The surface covered by this binder is built mostly from strands and loops. Leucines, alanines, a proline and a phenylalanine give it a largely hydrophobic character, with polar and charged residues scattered among them. It belongs to the dihydrolipoamide acetyltransferase component of the pyruvate dehydrogenase complex from Pseudomonadota.

The target sequence: MSVDLDLERLLALRQDINREVPGVKISVNDLLVKACALALVAVPDVNIQFDEAAQSIRRFTDADISVAVALPAGLITPIVRSANRKSISDISNEIHSLVTRAKAGTLKPEEFQGGTFSLSNLGMLGVRQFDAIINPPQSAILAIGAGEVRAVVRDGQIVARQQMTVSLSCDHRVIDGAAGAAFLRELKRLIETPTLMFIQETSYAR

The starting design, a helical minibinder of 81 residues: SIRMRDLKGLSGEEALRKLRRAFEKLKGRDDEEAKREAAIILGMLMIVMLSNNMQEHPEAKELTKELFEVMGDIADKLWDF

Computed backbone of the complex, before any changes:
Amino acid sequence: MSVDLDLERLLALRQDINREVPGVKISVNDLLVKACALALVAVPDVNIQFDEAAQSIRRFTDADISVAVALPAGLITPIVRSANRKSISDISNEIHSLVTRAKAGTLKPEEFQGGTFSLSNLGMLGVRQFDAIINPPQSAILAIGAGEVRAVVRDGQIVARQQMTVSLSCDHRVIDGAAGAAFLRELKRLIETPTLMFIQETSYAR
Amino acid sequence: SIRMRDLKGLSGEEALRKLRRAFEKLKGRDDEEAKREAAIILGMLMIVMLSNNMQEHPEAKELTKELFEVMGDIADKLWDF
Repeated sequence: MSVDLDLERLLALRQDINREVPGVKISVNDLLVKACALALVAVPDVNIQFDEAAQSIRRFTDADISVAVALPAGLITPIVRSANRKSISDISNEIHSLVTRAKAGTLKPEEFQGGTFSLSNLGMLGVRQFDAIINPPQSAILAIGAGEVRAVVRDGQIVARQQMTVSLSCDHRVIDGAAGAAFLRELKRLIETPTLMFIQETSYAR
Repeated sequence: SIRMRDLKGLSGEEALRKLRRAFEKLKGRDDEEAKREAAIILGMLMIVMLSNNMQEHPEAKELTKELFEVMGDIADKLWDF
């Protein structure tokens, strides 16, 4: 299932942060990782895994986000653990470190095995939209396409807005369509009102 | 230039072969257009691998390696945006 995300406010916020906060250079990908992590906390029925050996469902409190990275040796999925508890700047620094060490071949197995949810962002490669296959034992994956300017209707007028298409793939054995839709609705809310990612912290955010 | 619509309805193996053929037009080039086209082919190859569980497929891995060789310096910036 897929939704379109309006990036206008997100891109403006990103520009403001990167201009005004010394030593910070956050990406759209960093914001998407944080937004996914927060949406998983809000809709925990998507933050689950099916344990085939035990024939049971594992439910997770924290969001450990596996981020797909293409390297000359193939695909690897470094993990931003407990992304729901980390600031966007800490997520940004962690992703940079993980990617650098993935390129160098120095990631430890625990740094790319055992995430709770997967994110594959191919927007930097110009891919508009795609569907990704779930990485077992995980039960869901988000495929992120390129941001692009599109003609959209707003208040009866055709206007140009920065848009992005995202696609959620879910394991039907454990995640129903209502849970998947609730996750995408929360993700859309956070991306389109991105200040919510900075002021919604709870007792487990430190 | 090859695009996702050119892969519609193909099996993972058929799509891989089509992406291999598109890459052969870039082989040995080092101009900016070839680098950009290699990045586009890599994006489509990643989709094929993820959509068909071909991450360990030998021919997909070899094509990945060759695409990175053509991309050269832009490969270092792939995740820095």

Nothing here was measured: the structures were predicted, and every effect on binding is a judgment computed from the modelled interface.

At the start, the binder's second helix laid L42, M46, I47, M49 and L50 across a patch formed by target A70, L75, L122, L125 and F130. Binder F68, in the third helix, covered target A70, L71 and P72, while L78, W79 and F81 added contacts from the binder's C-terminal end. Each step made one or more substitutions in the reference, meaning the best design so far, and was compared with it.

Step 1 was M46I, in the second helix, and predicted binding stayed about the same. The branched isoleucine rested against target A70, L75 and L122, as the flexible methionine had. Elsewhere, binder D80's neighbour F81 traded its packing against target N29 for a backbone hydrogen bond with V28, and binder D76 formed a salt bridge with target K103. These shifts brought no net benefit, so the starting design remained the reference.

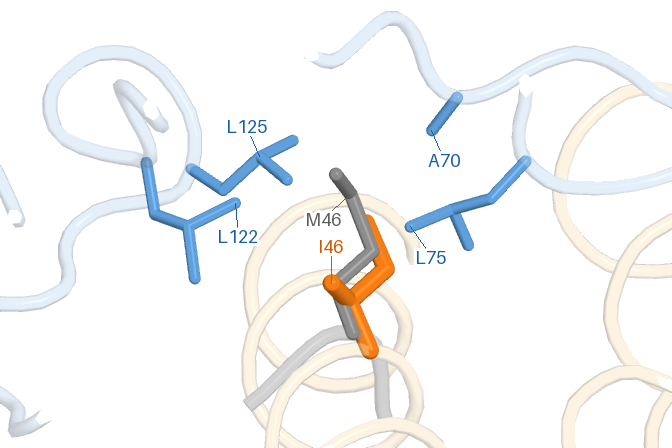
M46I beside target A70, L75, L122 and L125, with the old side chain in gray, the new one in orange and target residues in blue. In every panel, a dashed line is a polar contact in that particular model; the text goes by what most predictions agree on, which may be fewer bonds.

Step 2 combined I40K, M46I and W79Y, and predicted binding was stronger. Position 40, in the second helix, only grazed target L125 with either side chain, and I46 now packed against L122 alone. In the C-terminal loop, W79 had covered target V69, A70, V99 and M124. The smaller tyrosine kept V69 and hydrogen-bonded to the backbone of A70, plausibly a good fit where a nonpolar surface also exposes a polar backbone group. Binder F81 gained packing and a backbone hydrogen bond with target V28. This step alone could not divide the credit, and all three substitutions were carried forward.

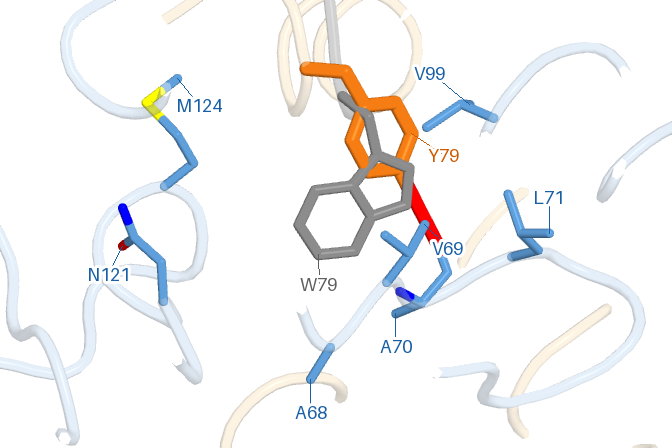
W79Y with target V69, A70, V99 and M124.

Step 3, I46W, gave a poorer predicted binder. Tryptophan reached target A70, G74 and L75 but gave up the isoleucine's contact with L122, and binder L50 lost its hold on target L75. The bulky ring may have crowded out its neighbour one helical turn away. Isoleucine stayed.

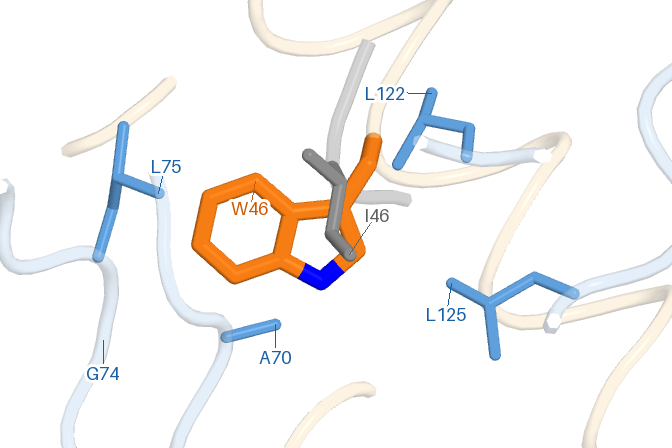
I46W among target A70, G74, L75 and L122.

In step 4, F81I left predicted affinity essentially unchanged. The terminal phenylalanine had touched target V28, M124 and M164. Isoleucine packed only against M124, but kept the backbone hydrogen bond to V28 and added another to N29. Either the changes offset each other or the ring had contributed little. The substitution was not kept.

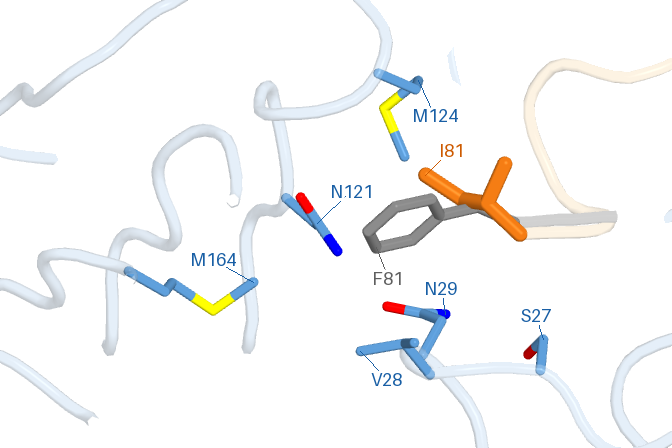
F81I near target V28, N29, M124 and M164.

Step 5 brought together I46E, K77D and Y79H, with a large predicted loss. The binder could no longer be placed reliably on the target, so there were no new contacts to read. Previously, I46 had met target L122, K77 in the fourth helix had skimmed M124, and Y79 had engaged V69 and A70. Burying a glutamate against leucine would be costly, and histidine might not reach tyrosine's hydrogen-bond partner, but both explanations are inferences. All three were discarded.

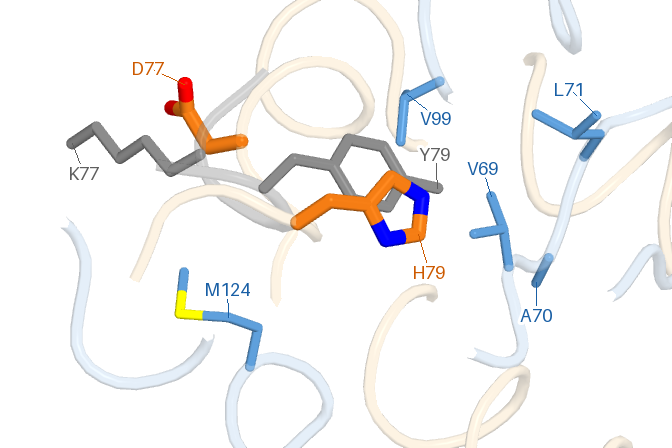
Y79H and K77D with target V69, A70, V99 and M124.

D80E, in step 6, made no appreciable difference to predicted binding. Both acidic side chains merely brushed target R14 and S27 from the C-terminal loop. The extra length of glutamate produced no salt bridge with the arginine, and the reference kept D80.

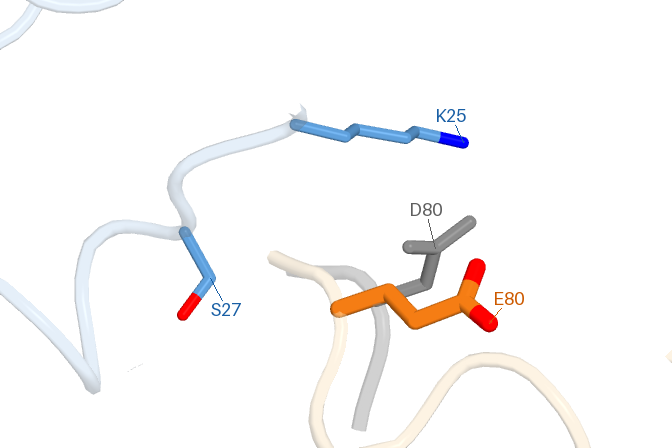
D80E beside target K25 and S27.

Step 7 tried Q55S, and predicted affinity held level. In this loop after the second helix, neither glutamine nor serine made a lasting contact with the target, so shortening the side chain probably had little to disturb. Q55 was retained.

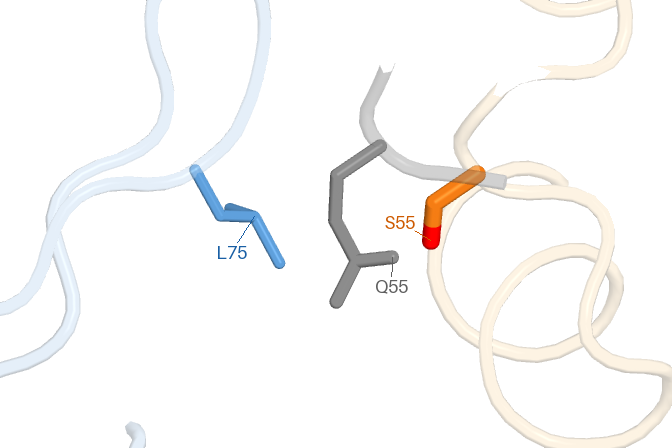
Q55S and target L75.

Step 8 made K77D by itself, with a neutral result for predicted binding. Lysine and aspartate each made only glancing contact with target M124, which may be why reversing the charge was tolerated. That points to I46E, Y79H or the combination as the source of the loss in step 5. The reference did not change.

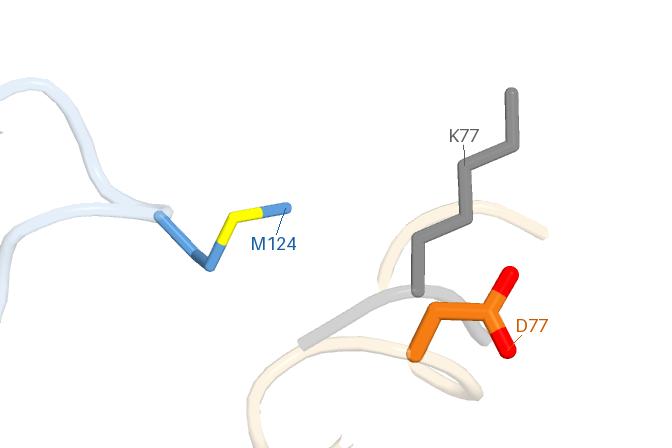
K77D next to target M124.

Step 9, the reversion I46M, was predicted to weaken binding. Methionine kept target L122 and added A70, but contacts disappeared elsewhere: binder A39 left target L125, binder T64 left P72, and binder F81 lost its backbone hydrogen bond to V28. Isoleucine therefore helped alongside K40 and Y79, although the two residues had been equivalent in step 1. Its stiffer shape may have seated this version of the binder better, and it stayed.

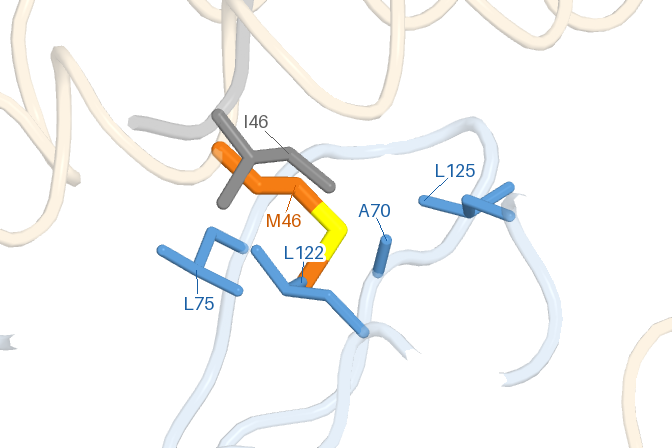
I46M facing target A70, L75, L122 and L125.

With I47M in step 10, predicted affinity was higher. Isoleucine had touched target L122, V127 and F130, whereas methionine packed against F130 alone, and binder A39 lost its contact with target L125. The gains came further along the second helix. Binder L50 picked up target F130 and a backbone-to-backbone hydrogen bond with I133, while binder S51 hydrogen-bonded to the backbone of D131. An unbranched side chain may have let the helix settle against this target loop. This design became the reference.

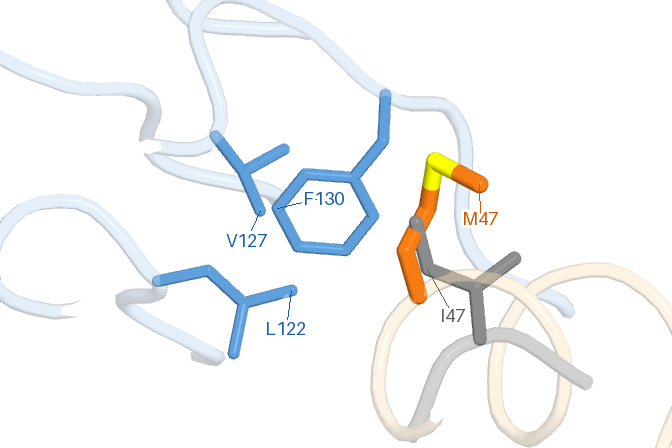
I47M with target L122, V127 and F130.

Step 11 made M47L, S51A and Y79F together, and predicted binding was far weaker. No trustworthy arrangement of the complex emerged. In the reference, M47 lay against target F130, S51 bonded to the D131 backbone, and Y79 bonded to the A70 backbone while touching V69, V99 and K103. The substitutions look conservative, yet S51A and Y79F each remove a hydroxyl. Lost hydrogen bonds are a plausible cause, though leucine's branching could also have mattered. None was kept.

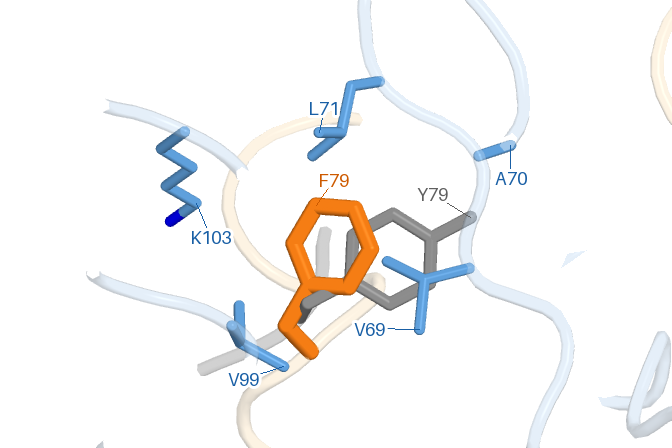
Y79F among target V69, A70, V99 and K103.

Step 12, Q55A, produced a predicted loss. Unlike in step 7, the reference now had Q55 resting against target L75, which the short alanine hardly reached. The glutamine seems to have mattered once it had a partner, although the different replacement residue could also explain the contrast. Q55 remained.

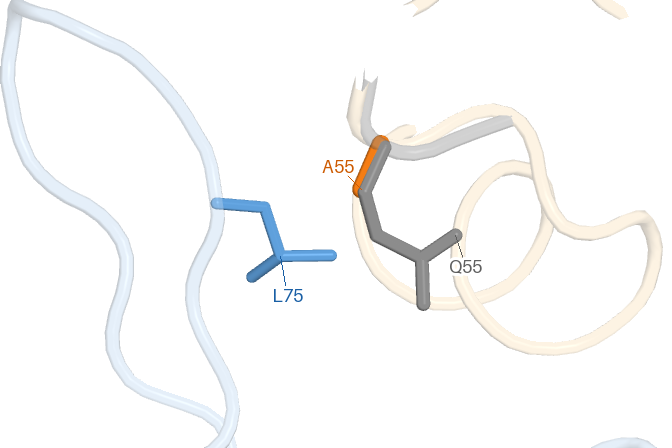
Q55A beside target L75, with the old binder laid onto the new pose.

In step 13, F68M lowered predicted affinity. Methionine met the same target residues as phenylalanine, A70, L71 and P72, so the contacts alone do not explain the result. A flat, rigid ring may cover that stretch better, since aromatic rings often stack well on proline. The reference kept F68.

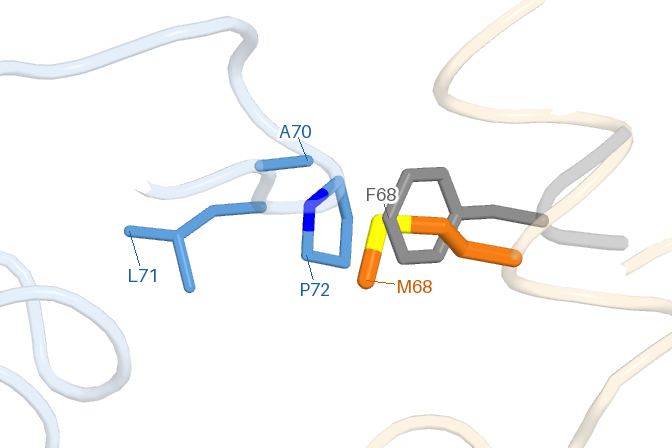
F68M against target A70, L71 and P72.

Step 14 was F81S, which was predicted to strengthen binding. By now the phenylalanine packed against target N29 and M124. Serine gave up both and made only faint contact with R14 and S27, so no firm new interaction accounts for the gain. With isoleucine having matched phenylalanine earlier, one possibility is that a small polar terminus spared the tail from fitting in a bulky hydrophobic group. S81 joined the reference.

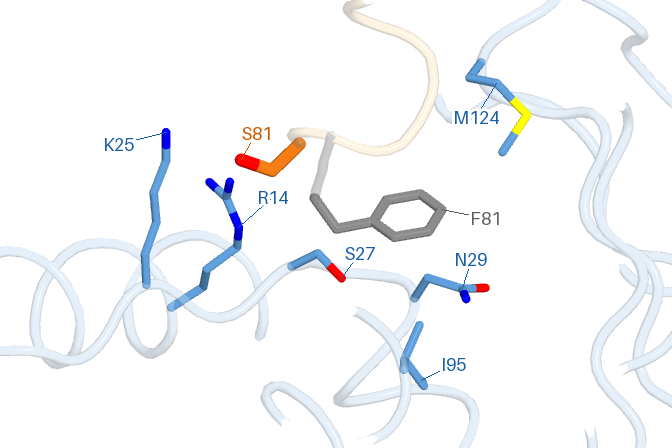
F81S near target R14, S27, N29 and M124.

Step 15 repeated F68M in the design carrying S81, and predicted binding was again weaker. Both side chains still contacted target A70, L71 and P72. The same result in two backgrounds supports the inference that the ring's shape mattered, and phenylalanine stayed.

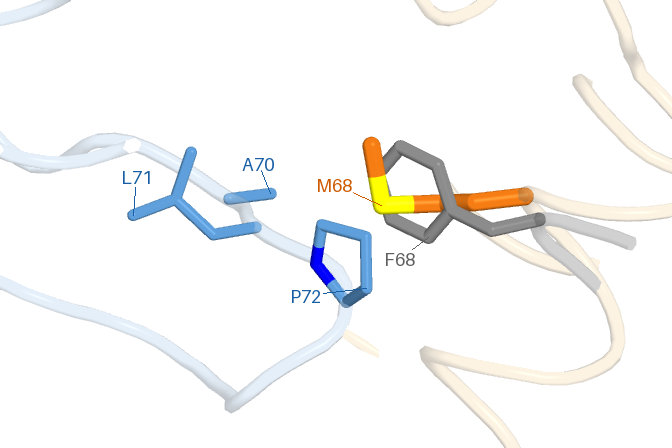
F68M alongside target A70, L71 and P72.

The best design overall came from step 14 and carried I40K, M46I, I47M, W79Y and F81S. It was a far better predicted binder than the start, with a confidently modelled interface.

Its sequence: SIRMRDLKGLSGEEALRKLRRAFEKLKGRDDEEAKREAAKILGMLIMVMLSNNMQEHPEAKELTKELFEVMGDIADKLYDS

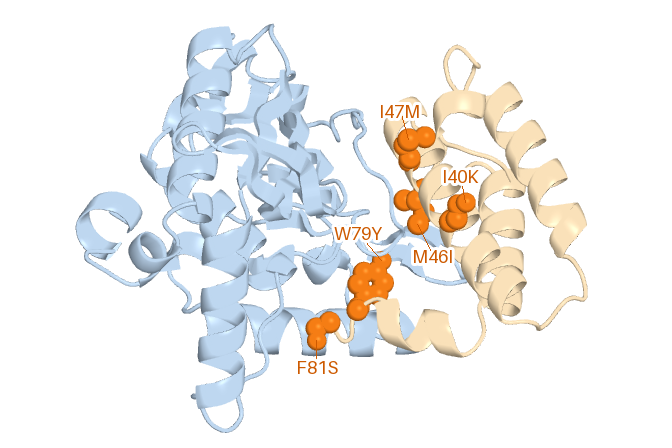
The whole final complex, with the target in pale blue, the binder in pale orange and side chains that differ from the start as orange spheres.

Against this target, the predictions favor a hydrophobic helical face supported by hydrogen bonds to the target's backbone. Binder L42, I46, M49, L50 and L78 cover the patch around target L75, L122 and L125, while binder M4 reaches V127. Position 46 did best with a medium-sized, branched side chain, and position 47 with a flexible methionine against target F130, accompanied by bonds from binder L50 and S51 to the backbones of I133 and D131. Position 68 prefers phenylalanine over target A70 to P72. Tyrosine at 79 offers both packing and a bond to the A70 backbone, though its contribution was never isolated.

At the edge, positions 77 and 80 tolerated the substitutions tried, and position 81 did best small and polar. The predictions argue against tryptophan at 46, methionine at 68, and alanine at 55 when the glutamine there touches target L75. Less certainly, because the evidence comes from combined substitutions, they also discourage placing a charge at 46 or stripping the hydroxyls from S51 and Y79.